Client: What is the target?

Consultant: It is a MaoC-like domain-containing protein from Bacteroidota, possibly just one domain of it. The binder is an 83-residue helical minibinder. All structures and binding effects here come from computation, and none is measured.

Client: These are the sequences.

Target: MNTIQRPKIDDVFTFDFTFTEEEIQLYAKISGDCNPIHVSESYSKDTIFGRCIVHGYYSISIFSKVYGTLLYPEEHILISQNAKYLKPIFTGIEYTSIFTVKEIHPDKNRVLYKNEIFQKETGELKVTGEALLMNRKHYSW

Starting binder: QNDESEEERERQLQKARKELVKLFKKLHKLFNQIEIYEKAAKHSKDSAGRAAAEKKIKRLREQLKKLLAEARKVEAKIDRLQQ

A model of the two together, with the target as the first chain:
Amino acid sequence: MNTIQRPKIDDVFTFDFTFTEEEIQLYAKISGDCNPIHVSESYSKDTIFGRCIVHGYYSISIFSKVYGTLLYPEEHILISQNAKYLKPIFTGIEYTSIFTVKEIHPDKNRVLYKNEIFQKETGELKVTGEALLMNRKHYSW
Amino acid sequence: QNDESEEERERQLQKARKELVKLFKKLHKLFNQIEIYEKAAKHSKDSAGRAAAEKKIKRLREQLKKLLAEARKVEAKIDRLQQ
Repeated sequence: MNTIQRPKIDDVFTFDFTFTEEEIQLYAKISGDCNPIHVSESYSKDTIFGRCIVHGYYSISIFSKVYGTLLYPEEHILISQNAKYLKPIFTGIEYTSIFTVKEIHPDKNRVLYKNEIFQKETGELKVTGEALLMNRKHYSW
Repeated sequence: QNDESEEERERQLQKARKELVKLFKKLHKLFNQIEIYEKAAKHSKDSAGRAAAEKKIKRLREQLKKLLAEARKVEAKIDRLQQ
């Protein structure tokens, strides 16, 4: 009832999502990254991708949504994040994001998560990375 | 009582999520193998080599389909456990 929930090594959280074209147009406007590879279908048809691709920084914004609203969100502070962009992310495609507890550092109220984005219908890994999160409520033992 | 039932549900949810991760890792490996043979078939100038690659692709896609079906079942279990 009032027991504080705490992660364990190898705990897993998953979150399914898709990006819309409207979101990408809005993000381009907010970020100022209006590179035509992201926002112009006519330009992107002639690239190796054949269509617009989602901005790399926006694709990992899903991690912010999860850490800030779903996974131990109260007092959850992002300390660091890295990412490798292995394959392009597209709008209108279903993805699953996977978060795995890799390290626990109770003396610093921190957990290291592995982050992965897979295309749901193919299993293709698109993005991989790690994030260090601090939480004084949930990451103290 | 209800706390024990919720603890059991959470244990089952975590187990299903770990299973899903394992399935996606297997799917990723299969997808990479399919890509390799697809590139080989596309660039082959030998009709026999193209046919052999396409046969391998067909077998790998059948395996992929089976694993995707398994992953969908695990996803449905996760959805039920979250209700």

Where is the site?

Consultant: It covers target strand residues D10 to T14, D16, T96, I98, F118, Q119 and G123 to L125, along with loop residues K87 and K120 to T122. The binder's first helix lies across it, with the second helix alongside. Each variant is compared with the current lead, the best design so far, which is initially the starting binder.

Client: What does R17I do in the binder's first helix?

Consultant: Predicted binding is sharply reduced. R17 lies along the target's V12, F13 and T14, whereas with isoleucine the model cannot place the binder reliably. A short, branched side chain probably cannot follow this strand as arginine does.

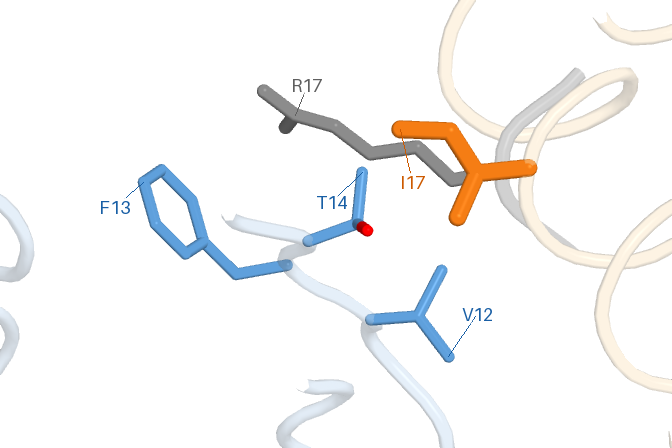
R17I beside target V12, F13 and T14, with the old side chain gray, the new one orange and target residues blue. Each close-up shows one of several predicted models, with close polar atoms joined by dashes; some don't hold up in repeat predictions, and the text doesn't count them.

Client: And F31L, further along that helix?

Consultant: Predicted affinity is about the same. F31 rests against target T122 and E124, and leucine keeps only E124. Binder L68 picks up T122, while binder E35 loses its salt bridge to target K87. The aromatic ring seems dispensable, but the starting binder remains the current lead.

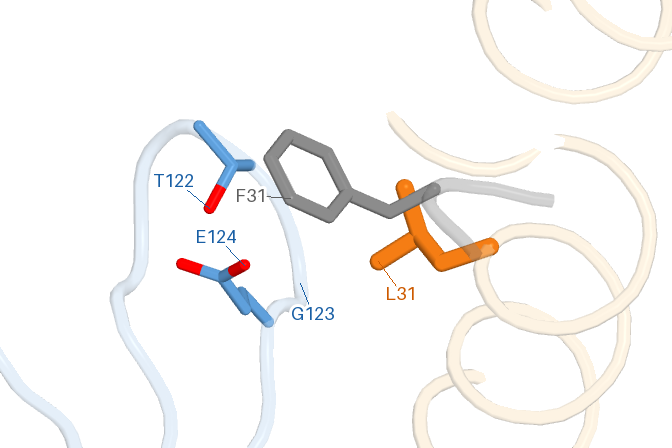
F31L with target T122, G123 and E124.

Client: What about K18L in the first helix?

Consultant: This variant is less likely to bind, by the model. K18 touches target V12, and with leucine no dependable complex emerges. Leucine might seem a good partner for valine, but it removes a positive charge near the target's acidic D10 and D11, which may matter more.

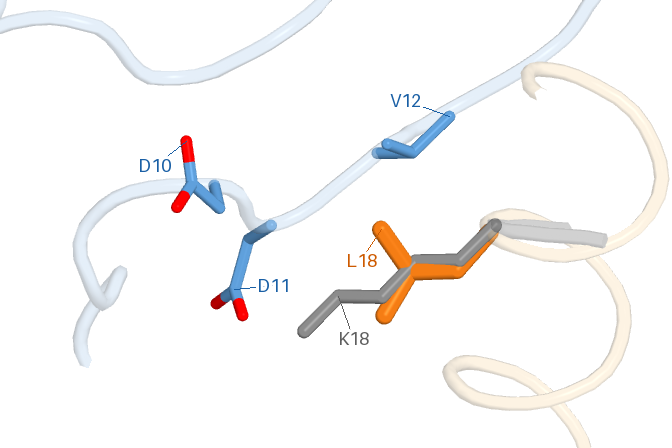
K18L near target D10, D11 and V12.

Client: How does K18R compare?

Consultant: Predicted binding is essentially unchanged. Arginine only grazes target D10, D11 and V12. Binder R17 gains a hydrogen bond to the V12 backbone, while binder Q14 stops packing against that residue. Keeping the charge may be enough, and the current lead keeps its lysine.

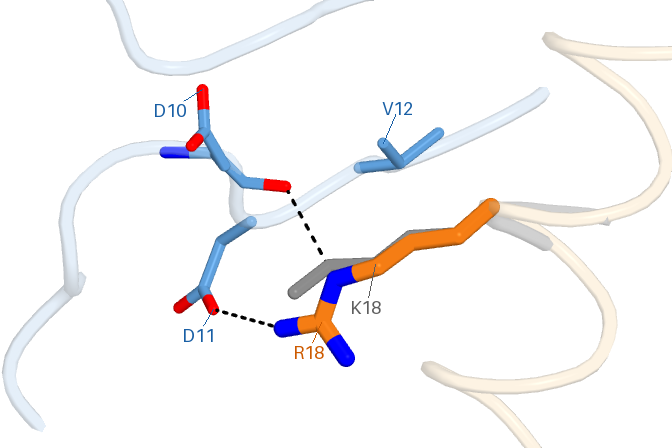
K18R alongside target D10, D11 and V12.

Client: What happens with L27M, also in the first helix?

Consultant: Predicted affinity increases. Both side chains sit against target G123, so the contacts alone do not explain the gain. Glycine leaves its backbone exposed, and flexible, unbranched methionine may settle over it more closely. This variant becomes the current lead.

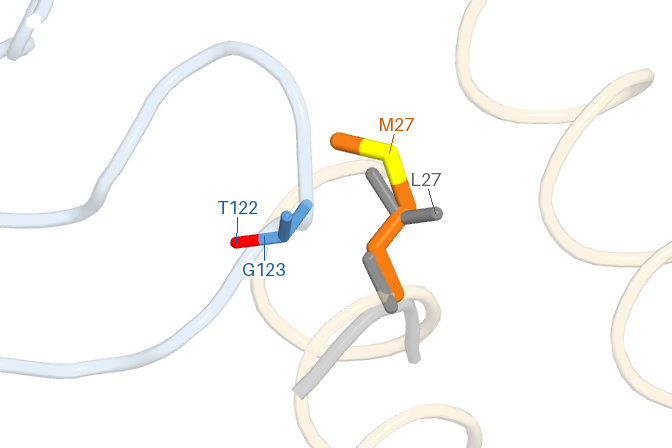
L27M next to target T122 and G123.

Client: With M27 in place, what does F31Y do?

Consultant: It makes no real difference to predicted binding. Tyrosine touches target T122 and E124 as phenylalanine does, and its hydroxyl finds no evident partner. A salt bridge appears between binder K25 and target E116, without a net benefit. F31 stays.

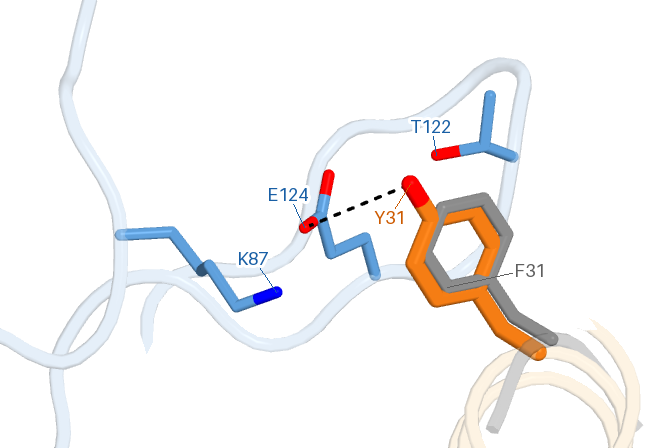
F31Y with target K87, T122 and E124.

Client: And Q14H, earlier in the first helix?

Consultant: The binder becomes far less likely to bind, by the model. Q14 leans on target D11 and hydrogen bonds to the backbone of V12. With histidine, the binder's placement is uncertain. A rigid ring may be unable to reproduce the reach and geometry of the glutamine amide.

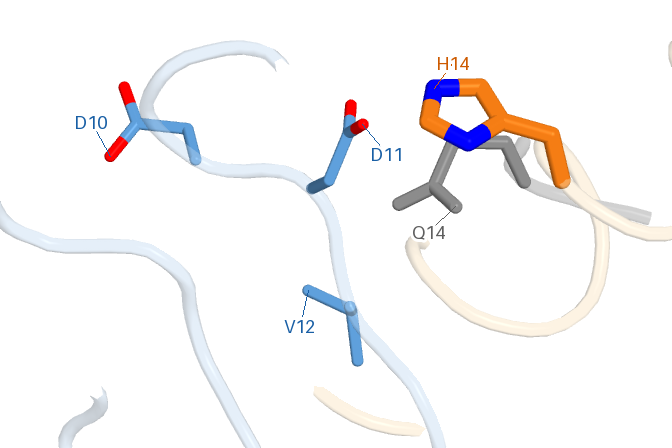
Q14H near target D10, D11 and V12.

Client: What does M27D give?

Consultant: Predicted affinity decreases steeply. Methionine covers target G123, but aspartate yields no trustworthy arrangement of the two proteins. It probably offers too little nonpolar surface, and it brings a negative charge toward a stretch containing target E121 and E124.

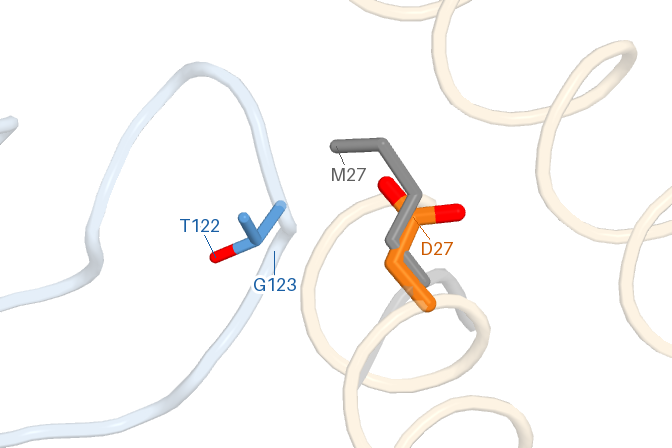
M27D beside target T122 and G123.

Client: What about A71R, in the binder's second helix?

Consultant: Predicted binding is improved. Alanine has no consistent contact, while arginine reaches target K120, lies against it and hydrogen bonds to its backbone. Those contacts apparently outweigh the closeness of two positive charges. Binder L20 also meets target T14, and M27 meets T122, though binder L68 loses its hold on E121. R71 joins M27 in the current lead.

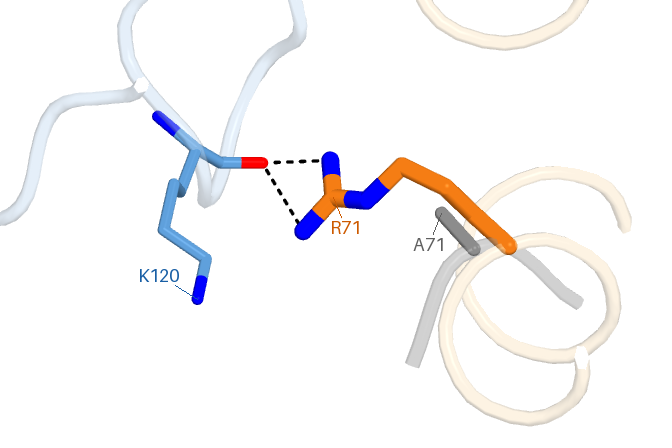
A71R with target K120.

Client: Back in the first helix, how does K18E fare?

Consultant: There is a large decrease in predicted affinity. In the current lead, K18 rests on target D10. Glutamate only brushes D10 and V12, and binder R17 loses its hydrogen bond to the V12 backbone. Repulsion from the acidic patch is a plausible cause, consistent with arginine being tolerated and leucine not.

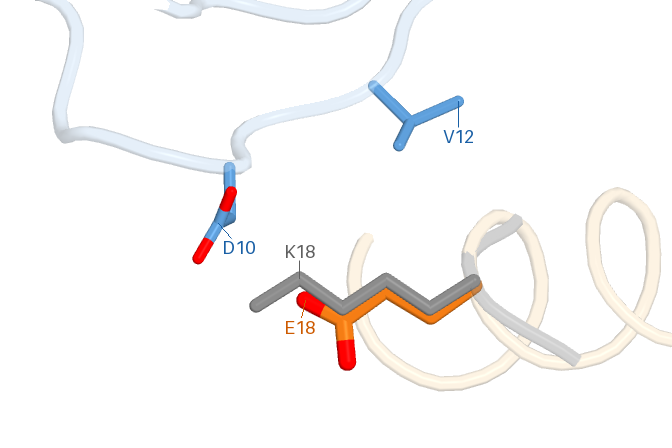
K18E near target D10 and V12.

Client: And L68R in the second helix?

Consultant: This variant is more likely to bind, by the model. Leucine makes only glancing contact with target K120 and E121. Arginine lies against E121, forms a salt bridge with its side chain and hydrogen bonds to its backbone. Its length and charge appear well matched to this loop. The current lead now carries M27, R68 and R71.

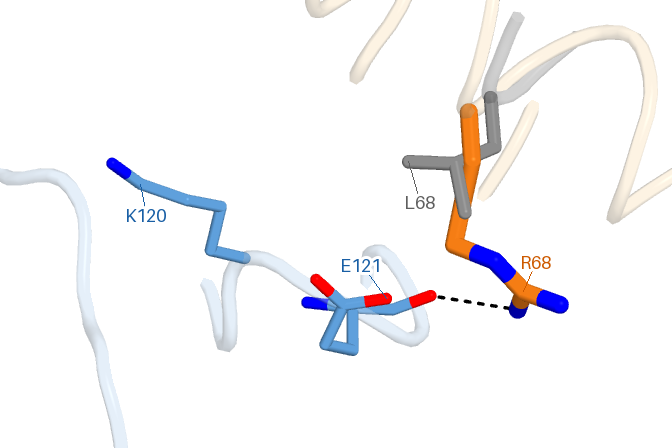
L68R beside target K120 and E121.

Client: What does R71E do, a turn along the same helix?

Consultant: Predicted binding is reduced. In the current lead, R71 contacts target K120, bonds to its backbone and also forms a salt bridge with E121. Glutamate hardly reaches K120. Although its charge complements lysine, it cannot donate that hydrogen bond and would repel E121, which likely explains the loss.

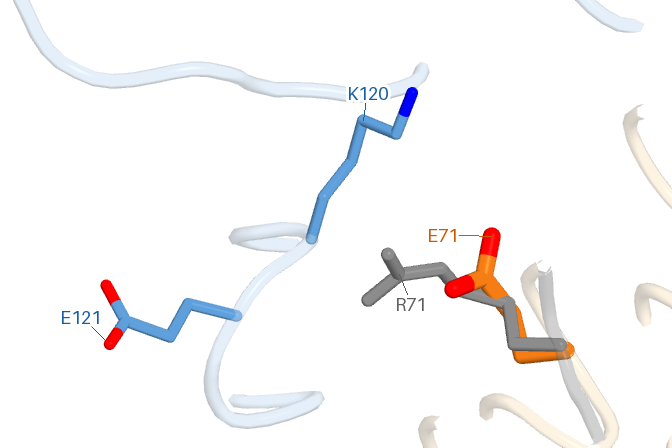
R71E with target K120 and E121.

Client: How does F31Y behave with both arginines present?

Consultant: Predicted affinity holds level. Either ring lies against target T122 and E124, so the hydroxyl again seems to add nothing. The current lead keeps phenylalanine.

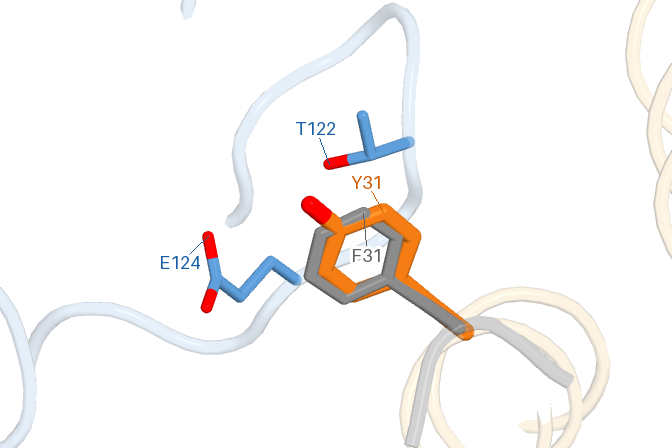
F31Y against target T122 and E124.

Client: What about E10Q, toward the start of the binder's first helix?

Consultant: The variant is about as likely to bind, by the model. Neither glutamate nor glutamine keeps a lasting contact with the target, so this charge probably lies too far out to matter. The edit is not kept.

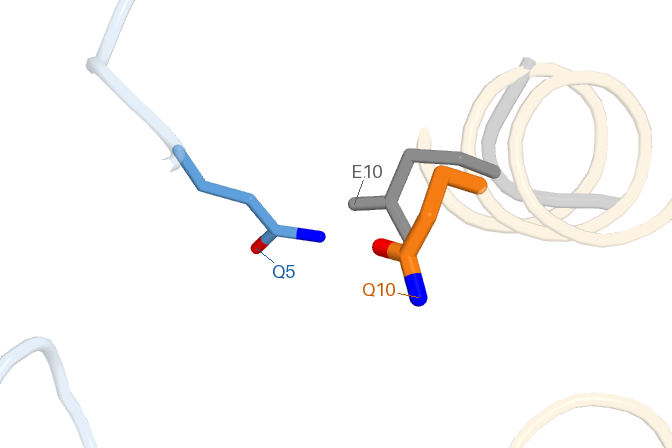
E10Q with target Q5.

Client: And F24M, in the middle of the binder's contact face?

Consultant: Predicted binding is much the same. F24 contacts target T96, F118 and K120, while methionine contacts I98, F118 and G123. Binder K25 and H28 gain contacts with F118, but M27 loses T122 and G123, and R17 loses its backbone hydrogen bond. These shifts seem to balance, and F24 stays.

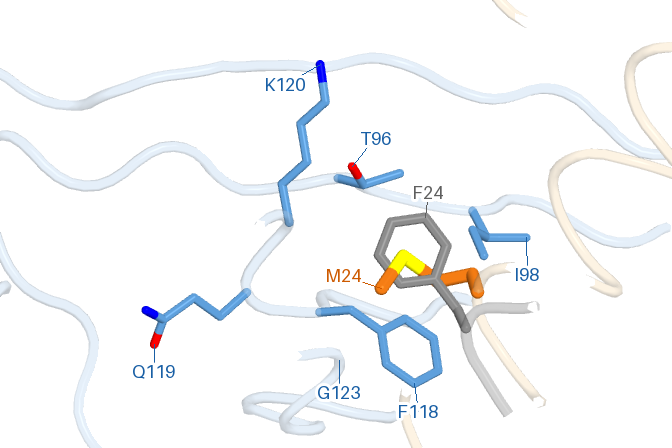
F24M among target T96, I98, F118, Q119, K120 and G123.

Client: What does E75D do in the second helix?

Consultant: It leaves predicted affinity roughly where it is. Both acids form a salt bridge with target K120 and sit near the like-charged target D16. The shorter aspartate gives up packing against K120, suggesting that this packing contributes little. The current lead keeps E75.

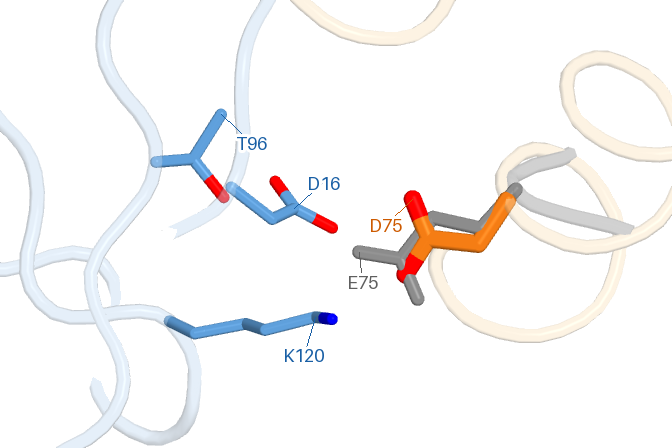
E75D near target D16, T96 and K120.

Client: What happens with K18P?

Consultant: Predicted affinity decreases. Lysine's contact with target D10 gives way to a proline contact with V12, and binder R17 loses its hydrogen bond to the V12 backbone. Proline removes the positive charge and tends to distort a helix, and either could contribute.

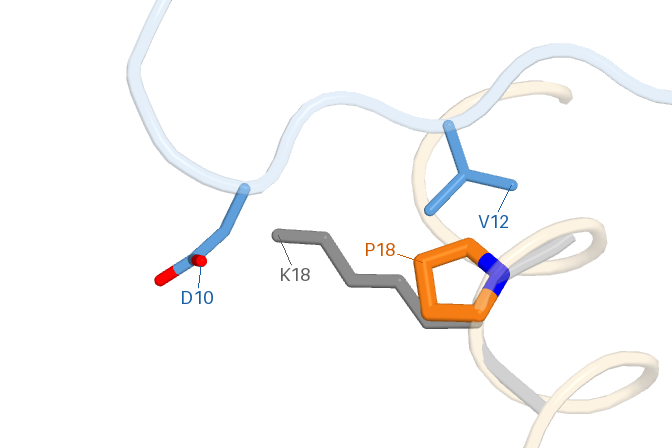
K18P beside target D10 and V12.

Client: How about Q14E?

Consultant: By the model, the variant is less likely to bind. Glutamate retains glutamine's contact with target D11 and a hydrogen bond to the V12 backbone, but it no longer packs against V12 and puts a negative charge beside D11. Binder R17 also loses its bond to V12, although H28 gains one to target G123. Taken with histidine, this suggests that the position needs both glutamine's shape and its neutrality.

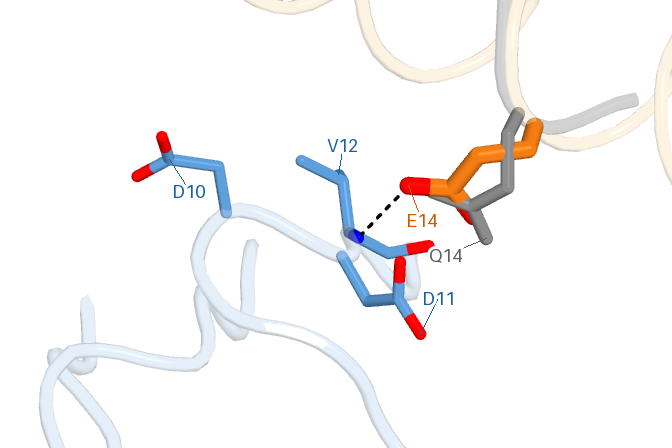
Q14E with target D10, D11 and V12.

Client: And F24L?

Consultant: Predicted binding is reduced. Leucine keeps phenylalanine's contacts with target T96 and F118 and trades K120 for I98. Methionine also loses K120 without a penalty, so that loss alone is no explanation. Branched leucine may fit this surface less well than a flat ring or a flexible chain.

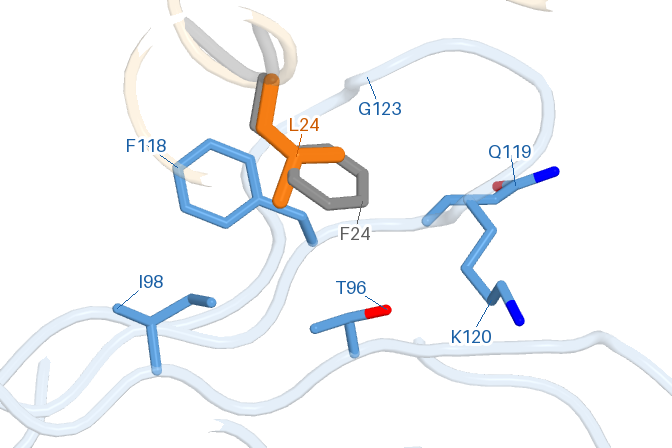
F24L among target T96, I98, F118, Q119, K120 and G123.

Client: Which design is best overall?

Consultant: The one carrying L27M, A71R and L68R. Its predicted binding is greatly improved over the starting binder, and its interface is modelled with confidence.

Final binder: QNDESEEERERQLQKARKELVKLFKKMHKLFNQIEIYEKAAKHSKDSAGRAAAEKKIKRLREQLKKLRAERRKVEAKIDRLQQ

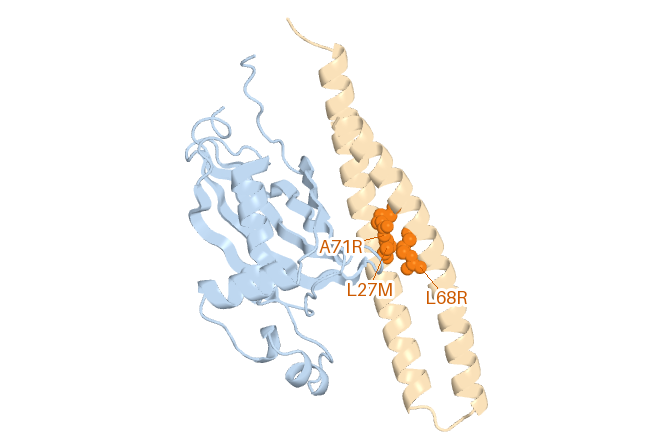
The whole final complex, with the target pale blue, the binder pale orange and side chains that differ from the start as orange spheres.

Client: So what does this target want from a binder?

Consultant: Along the target strand from D10 to T14, the predictions favor glutamine at binder position 14, arginine at 17 and lysine or arginine at 18. In the center, they favor phenylalanine or methionine at 24 against target F118, and methionine at 27 over G123. Position 31 accepts phenylalanine, tyrosine or leucine. Binder L20, V21, H28 and E35 also make contacts, but no variant tests them.

At the target's K120 and E121 loop, the predictions favor arginines at binder positions 68 and 71, which reach both backbone and acidic side chain, while either acid serves at 75. They argue against acids at 14, 18, 27 and 71, histidine at 14, isoleucine at 17, leucine or proline at 18, and leucine at 24.